# Tuning a minibinder against MraZ, from I14L onward

The surface this binder covers on the transcriptional regulator MraZ, from a Deltaproteobacteria bacterium, is a mix of strands, helices and loops. Aromatic rings and leucines share it with polar and charged side chains.

The target sequence: MLFPSLNAELRLDPKGRVMLPRALRTALDLAGVNRLVAFANGGPGAGLAFYKVEDFAAMAERYQGADPMDPRARLFALAVHSTAQRVSIDSAGRMLIPKELRSLLSLERDLYLFTAGPWFELWDRRRWADQAYPDAASLWEQLNGLGALSMPRTEPVAP

The starting design, an 86-residue minibinder with three helices: SSSSSFGGDFPYDINDEDFWQEVAKDFDDLVDNIKKIGAKAAFDKFMKKYFGDGPDPDNMSPDESFAYKTIMRQLKAHLQWRQMEQ

Predicted starting complex, target first:
Amino acid sequence: MLFPSLNAELRLDPKGRVMLPRALRTALDLAGVNRLVAFANGGPGAGLAFYKVEDFAAMAERYQGADPMDPRARLFALAVHSTAQRVSIDSAGRMLIPKELRSLLSLERDLYLFTAGPWFELWDRRRWADQAYPDAASLWEQLNGLGALSMPRTEPVAP
Amino acid sequence: SSSSSFGGDFPYDINDEDFWQEVAKDFDDLVDNIKKIGAKAAFDKFMKKYFGDGPDPDNMSPDESFAYKTIMRQLKAHLQWRQMEQ
Repeated sequence: MLFPSLNAELRLDPKGRVMLPRALRTALDLAGVNRLVAFANGGPGAGLAFYKVEDFAAMAERYQGADPMDPRARLFALAVHSTAQRVSIDSAGRMLIPKELRSLLSLERDLYLFTAGPWFELWDRRRWADQAYPDAASLWEQLNGLGALSMPRTEPVAP
Repeated sequence: SSSSSFGGDFPYDINDEDFWQEVAKDFDDLVDNIKKIGAKAAFDKFMKKYFGDGPDPDNMSPDESFAYKTIMRQLKAHLQWRQMEQ
């Protein structure tokens, strides 16, 4: 299942819960999903990523099977192993963010949610607004790597 | 002739759901265009649509700054997902 495309502002209640947006709640209900895996996706000032349990397991297996010398795969695996926790969605569509993750990412009341295909991310809204992130050069490197996977390889040109 | 792309404001409404749906569709088009015109041209086409000849981080309005950061983070997440689909 892919999550519907959306961006939303959310509020963390005093108990550490968020009300998921209606379109996201509807998609989760239709799929019979009431549990997710949450982990910190990146370093300090990062957001939370949320996957269905089976999608998280499949994604984690693909990264563990990737080139063990790939520094991106290693950093991702470390973030997952150090921060991953299961989270539950109640019948009202509220989701408790574990205290450890709220503290780690300094989540305050105002949050920002966006979906990214098979997962969604949750960010502290103030930190999101204040971050310089990311520059075009880093995305260019990621796009160039994807192009290499999608197109036939040709030999690079000599100087 | 007119002020650079934003006349004091970013020309898109960051509170409009239709805007974000168009952005999401354009992520798919960007990846598909990599096959046709290469990664640099595909990225430049996407960036020109939303940010003209390039965003100026020192002179962006609050709406443009929010849109730039949000779109760049979402694109990074989208590319990660597309790589997992390989």

Every structure and binding outcome here is computed, and nothing has been measured.

Each trial makes one or two substitutions in the working design, meaning the best binder so far, and is compared with it. The starting design has no reliable placement on the target, so its contacts are unknown.

## Trial 1: I14L

Binder residue I14 sits in a loop, with no known contacts. Leucine has the same size but branches differently. What does I14L do to binding?

Result: Nothing notable; predicted binding holds steady. The placement remains uncertain, and the swap may be too conservative to matter. The working design keeps I14.

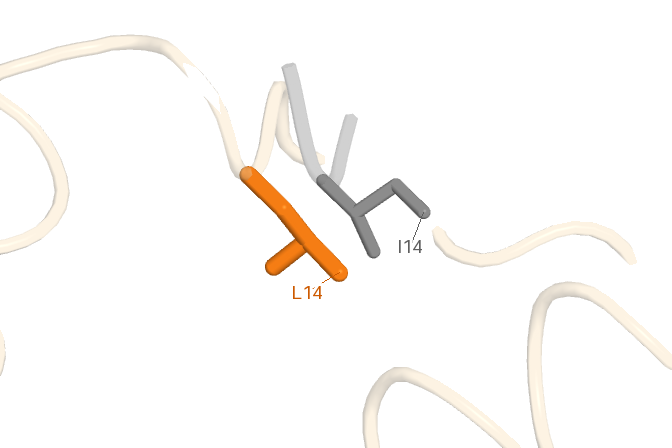
I14L has no target residue near enough to draw; close-ups show the old side chain in gray, the new one in orange and target residues in blue. Dashes in these pictures mark polar contacts in a single prediction; only those that persist from model to model count as bonds in the text.

## Trial 2: Q74Y+Q80L

Two polar glutamines in the binder's helix 3, neither with a known partner, become an aromatic tyrosine and a nonpolar leucine. Does Q74Y+Q80L hurt or help binding?

Result: It hurts, according to the prediction. No dependable pose emerges to show which substitution is responsible, and both are dropped.

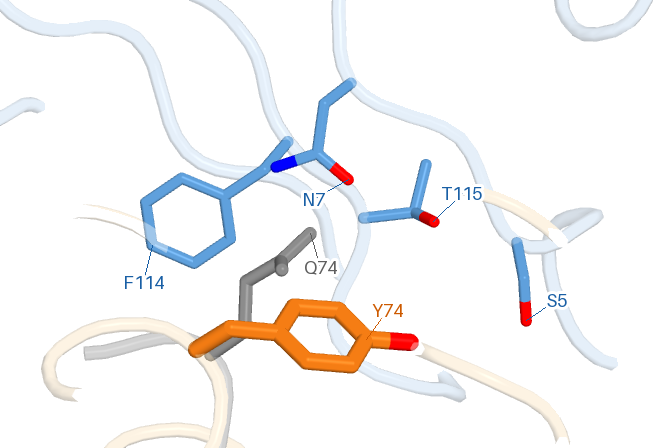
Q74Y with target residues S5, N7, F114 and T115.

## Trial 3: K69L

Replacing K69 in helix 3 with leucine trades a positive charge for a shorter, hydrophobic side chain. Is the K69L variant a weaker or stronger partner for the target?

Result: Weaker, the prediction suggests. The charge may be useful here, though there are no trustworthy contacts to confirm it. K69 stays.

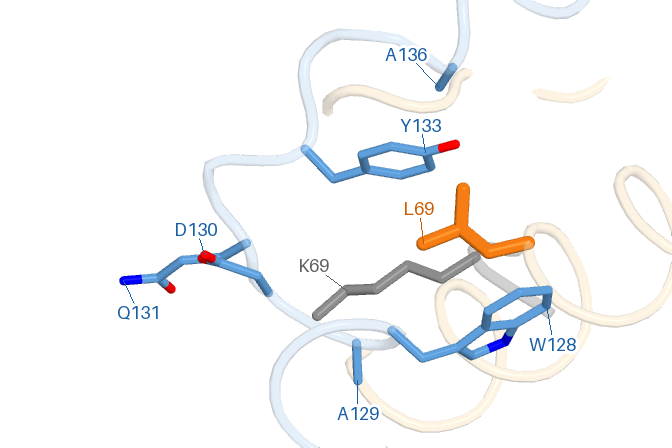
K69L with target residues W128, A129, D130, Q131, Y133 and A136.

## Trial 4: R73T+Q83M

Also in helix 3, the long, charged R73 becomes a small threonine, while Q83 swaps its amide for a nonpolar methionine. Which direction does binding move with R73T+Q83M?

Result: Downward, as computed. Threonine is a poorer helix former than arginine, which could contribute, but the two effects cannot be separated and the pose is unresolved. Neither substitution is kept.

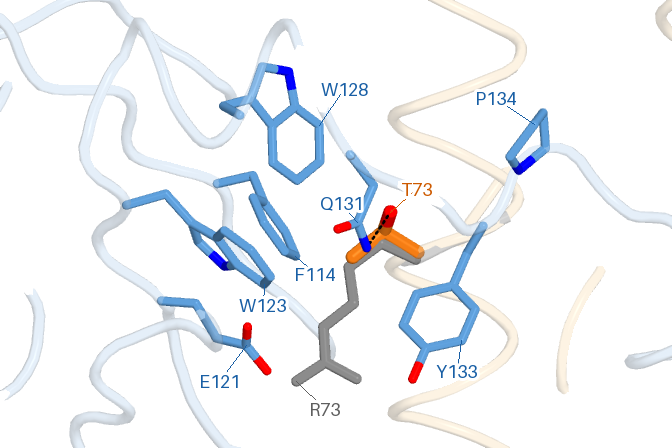
R73T with target residues including F114, E121, W123 and W128.

## Trial 5: V31M

The compact V31 in the binder's helix 1 becomes a longer, more flexible methionine. Is V31M tolerated without loss of affinity?

Result: No, predicted affinity falls. The position may prefer a short side chain, although that is a guess without a firm placement. The working design retains valine.

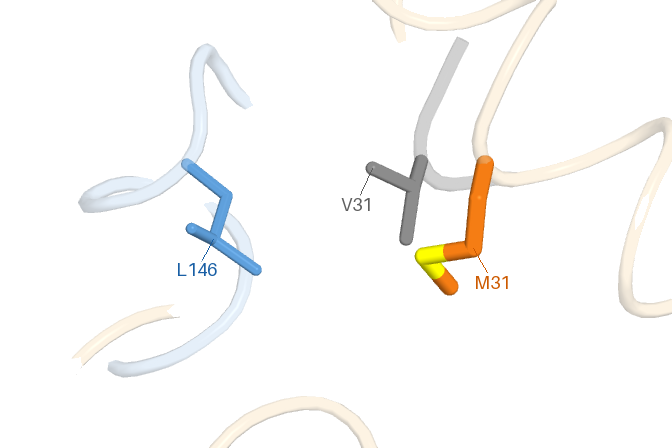
V31M beside target residue L146.

## Trial 6: K35F+Q80W

Two polar binder residues, K35 in helix 1 and Q80 in helix 3, give way to bulky aromatics. What does K35F+Q80W do to binding?

Result: It weakens predicted binding. Large rings generally need a matching surface to pay off, and no reliable pose shows these finding one. The pair is discarded.

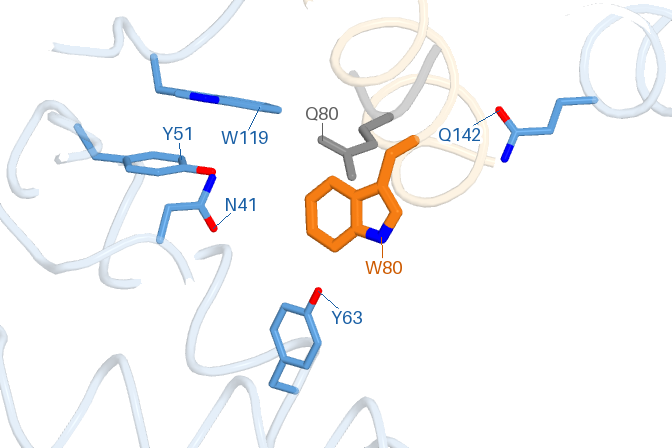
Q80W with target residues N41, Y51, Y63, W119 and Q142.

## Trial 7: K69Q+Q80H

In helix 3, K69 loses its charge but stays polar, and Q80 takes on a histidine ring. Does K69Q+Q80H hurt or help?

Result: It hurts modelled binding, so the working design is unchanged. Both variants lacking K69 have now fared worse, as have all three lacking Q80. That hints at a role for each, though Q80 has not been changed alone and no contacts explain the losses.

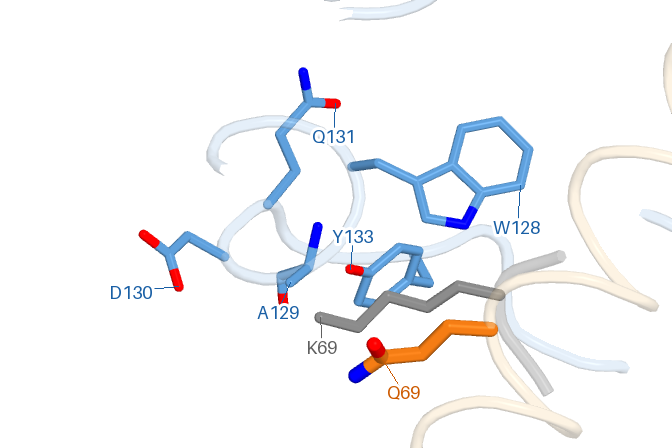
K69Q with target residues W128, A129, D130, Q131 and Y133.

## Trial 8: M72V+R73H

Two neighbors in helix 3 get shorter: M72 becomes a branched valine, and R73 a mostly uncharged histidine. Is this variant a weaker or stronger partner?

Result: Weaker, it appears from the prediction, and it is set aside. As in trial 4, losing arginine's reach or charge could matter, but the valine could equally be responsible. The binder still has no settled position.

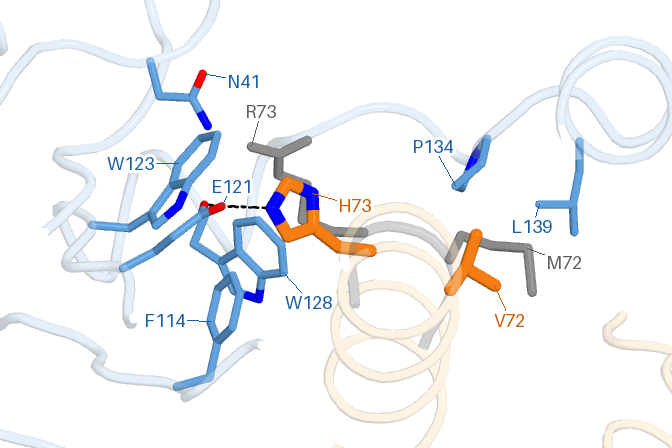
M72V+R73H with target residues including F114, E121, W128, P134 and L139.

## Trial 9: V23L+Q83R

V23 in helix 1 grows by one carbon, and Q83 near the end of helix 3 gains a positive charge. Which way does binding move with V23L+Q83R?

Result: Predicted binding moves downward. With the placement uncertain, contacts offer no explanation. Neither substitution carries forward.

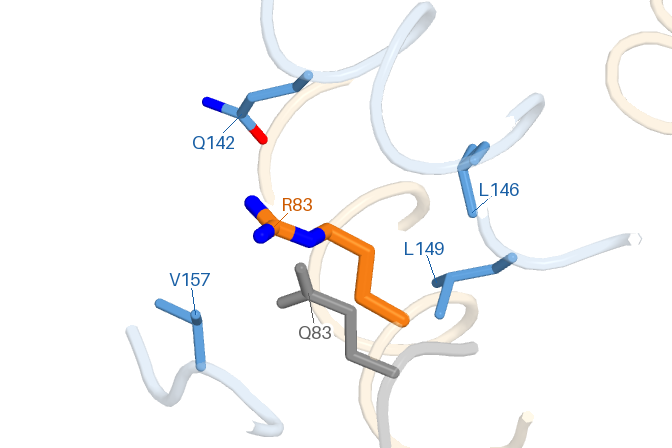
Q83R with target residues Q142, L146, L149 and V157.

## Trial 10: A77T+R82E

In helix 3, the small A77 becomes a branched, polar threonine, and position 82 flips from positive to negative. Is A77T+R82E tolerated without loss of affinity?

Result: No, affinity is expected to drop. Extra bulk and reversed charge are both plausible causes, with no clear pose to decide between them. The starting sequence remains the working design.

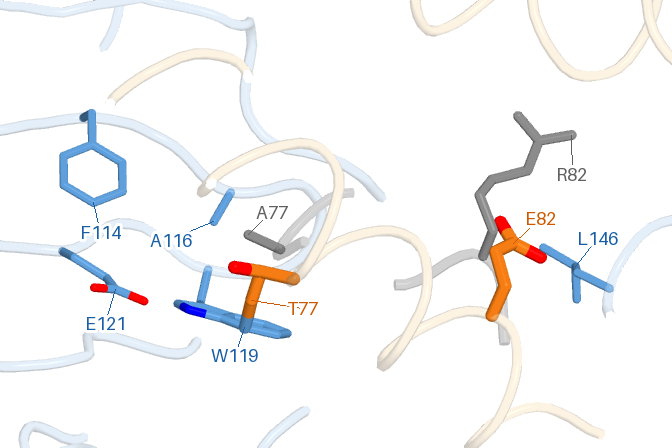
A77T+R82E with target residues F114, A116, W119, E121 and L146.

## Trial 11: Y68F

Y68 in helix 3, with no known partner, keeps its ring and loses its hydroxyl group. What does Y68F do to binding?

Result: It strengthens predicted binding. The binder now takes a well-defined position, with its F68 resting against the target's Y133. A likely reason is that a plain ring is easier to bury than one whose hydroxyl needs water or another hydrogen-bond partner. Y68F joins the working design.

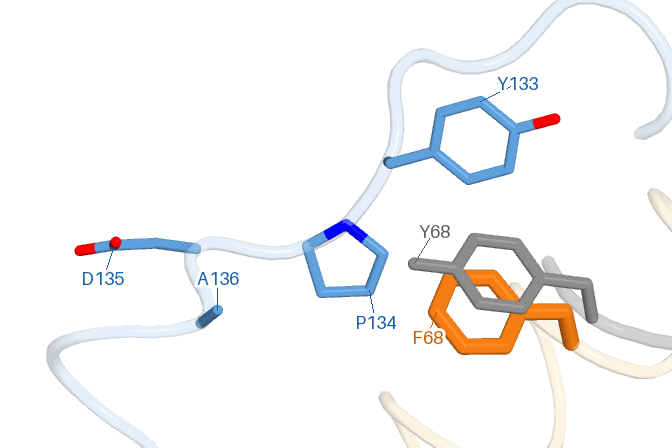
Y68F with target residues Y133, P134, D135 and A136.

## Trial 12: Q74N+Q83R

In helix 3, the binder's Q74 hydrogen-bonds to target N7 and the backbone of target T115, and lies against target F114. Binder Q83 leans on target L146. Position 74 is shortened by one carbon, and position 83 becomes long and charged. Does Q74N+Q83R hurt or help?

Result: It hurts predicted binding badly, and the defined pose is lost. Q83R also appears in the weaker variant of trial 9, which makes it a suspect, but neither trial isolates it. The pair is rejected.

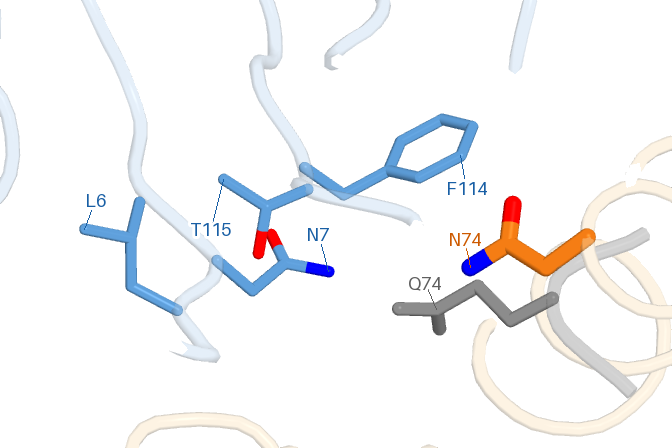
Q74N with target residues L6, N7, F114 and T115.

## Trial 13: M84S

M84, near the tip of helix 3, only grazes the target's R62. Serine is much smaller and polar. Is the M84S variant a weaker or stronger partner?

Result: Weaker, by the prediction, and its placement becomes uncertain. So slight a contact hardly explains the loss. Methionine may support the helix better than serine, or offer useful nonpolar bulk. M84 stays.

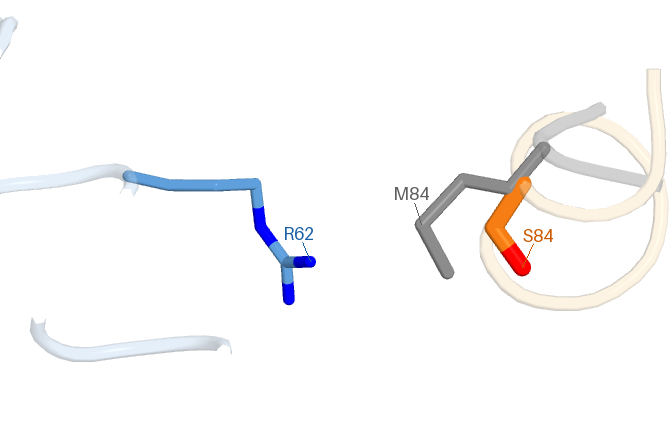
M84S, laid onto the earlier design's pose, with target residue R62.

## Trial 14: Q74N+K76Y

Binder Q74, which contacts the target's N7, F114 and T115, is shortened to asparagine. Binder K76, which just brushes the target's S138, L139 and Q142 from the same helix, becomes tyrosine. Which direction does binding move with Q74N+K76Y?

Result: Sharply upward, as computed. Y76 packs against the target's P134, S138, L139 and Q142. N74 keeps the hydrogen bond to target N7 and the contact with F114, but gives up the bond to T115.

The interface also shifts elsewhere. Binder W20 meets target L6, binder M72 meets target Y133, and binder R73 hydrogen-bonds to the backbone of target A132. Meanwhile, the binder's P57 and M60 leave Y133, and its K69 loses a hydrogen bond to the backbone of target A129.

A broad ring plausibly covers this patch better than a flexible lysine, though neither substitution is tested alone. Q74N has now appeared in both a large loss and a large gain, so a pair's outcome can say little about one member. Both substitutions enter the working design.

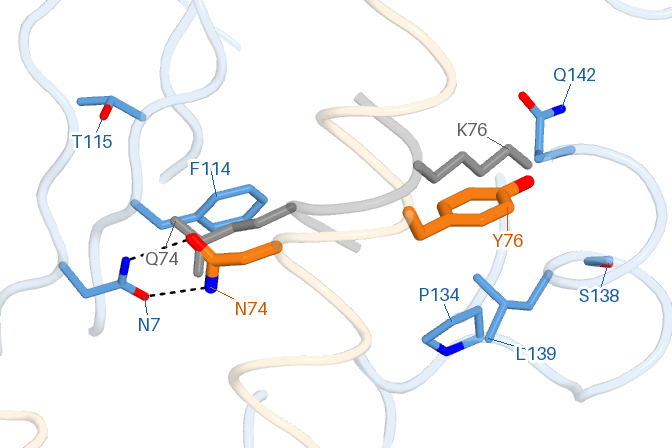
Q74N+K76Y with target residues N7, F114, T115, P134, S138, L139 and Q142.

## Trial 15: K35I+F43V

Binder K35 in helix 1 touches target S150, and binder F43 in helix 2 sits against the target's L139, W140 and L143. Both become shorter, branched hydrophobic residues. Is K35I+F43V tolerated without loss of affinity?

Result: No, predicted affinity falls steeply, and the binder can no longer be placed reliably. Valine is probably too small to cover the patch under the ring, though K35I may also contribute. Both are dropped.

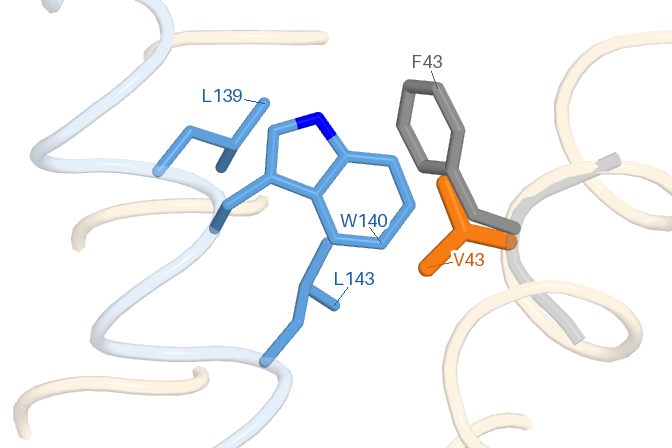
F43V, laid onto the earlier design's pose, with target residues L139, W140 and L143.

## Trial 16: F43L+N74Y

Binder F43, on the target's L139, W140 and L143, becomes leucine. Binder N74, which hydrogen-bonds to target N7 and touches target F114, becomes tyrosine. What does F43L+N74Y do to binding?

Result: It greatly weakens modelled binding, leaving no dependable pose. Leucine may be a poor stand-in for a flat ring, and tyrosine may crowd a site suited to an amide, which would also fit trial 2. The working design stays as it is.

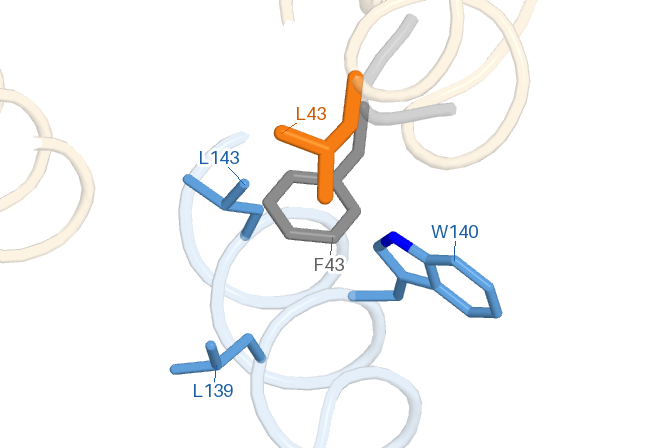
F43L with target residues L139, W140 and L143.

## Trial 17: F43Y+Q83N

Binder F43, on that same hydrophobic patch, gains a hydroxyl. Binder Q83, which rests on target L146, is shortened by one carbon. Does F43Y+Q83N hurt or help?

Result: It helps predicted binding. Y43 preserves the packing on the target's L139, W140 and L143. N83 hydrogen-bonds to the side chain of target Q142 and the backbones of Q142 and L146, while nestling against G145 and L146.

Elsewhere, binder W20 adds a backbone hydrogen bond to target S5, and binder K69 touches target A129 and forms a salt bridge with D130. The binder's I34 and L75 lose contact with the target's L143 and L139, respectively.

The shorter amide seems well placed to bond with the target helix, but the gain belongs to the pair. Both substitutions are kept.

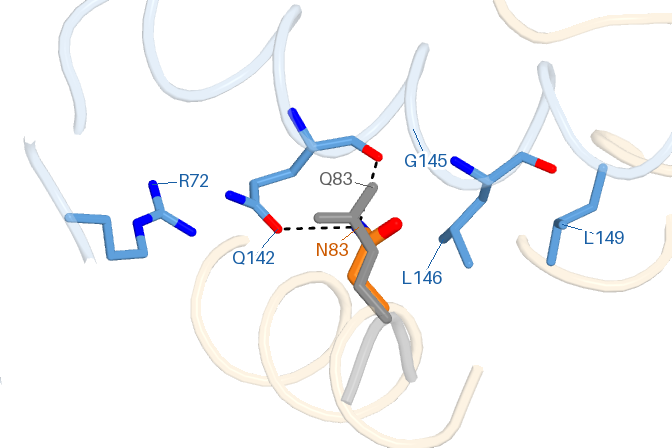
Q83N with target residues R72, Q142, G145, L146 and L149.

## The final design: F43Y+Y68F+Q74N+K76Y+Q83N

The best design overall carries these five substitutions. It is predicted to bind far better than the start, with a confidently modelled interface.

Its sequence: SSSSSFGGDFPYDINDEDFWQEVAKDFDDLVDNIKKIGAKAAYDKFMKKYFGDGPDPDNMSPDESFAFKTIMRNLYAHLQWRNMEQ

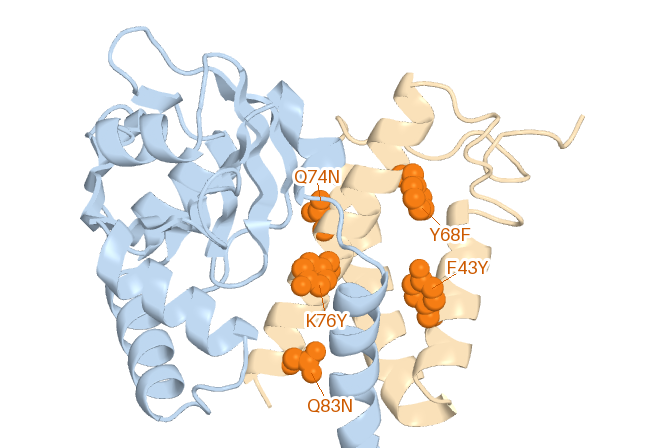
The whole final complex, with the target in pale blue, the binder in pale orange and side chains that differ from the start as orange spheres.

## What this target wants from a binder

The predictions favor an interface carried mainly by helix 3, with aromatic rings at several anchor points. Binder F68 meets target Y133, and its advantage over tyrosine is the only gain traced to a single substitution. Binder Y76 covers the target patch around P134 and L139, while Y43 reaches from helix 2 to the target's L139, W140 and L143.

Nonpolar side chains extend this modelled footprint. The binder's V31, I34 and L79 gather around target L146, its W81 and M84 meet target W119, and its W20 lies across target residues S5 to N7.

Among polar residues, the predictions favor short amides at binder positions 74 and 83, at least alongside their partner substitutions, to hydrogen-bond with the target's N7 and Q142. They also favor keeping the binder's long, positive K69 and R73, which pair with the target's D130 and E121.

The clearest things to avoid are V31M, K69L and M84S, each of which lowers predicted binding alone. With less certainty, because the evidence comes from pairs, the predictions also disfavor valine or leucine at binder position 43, tyrosine at 74, arginine at 83, and replacing R73 or Q80.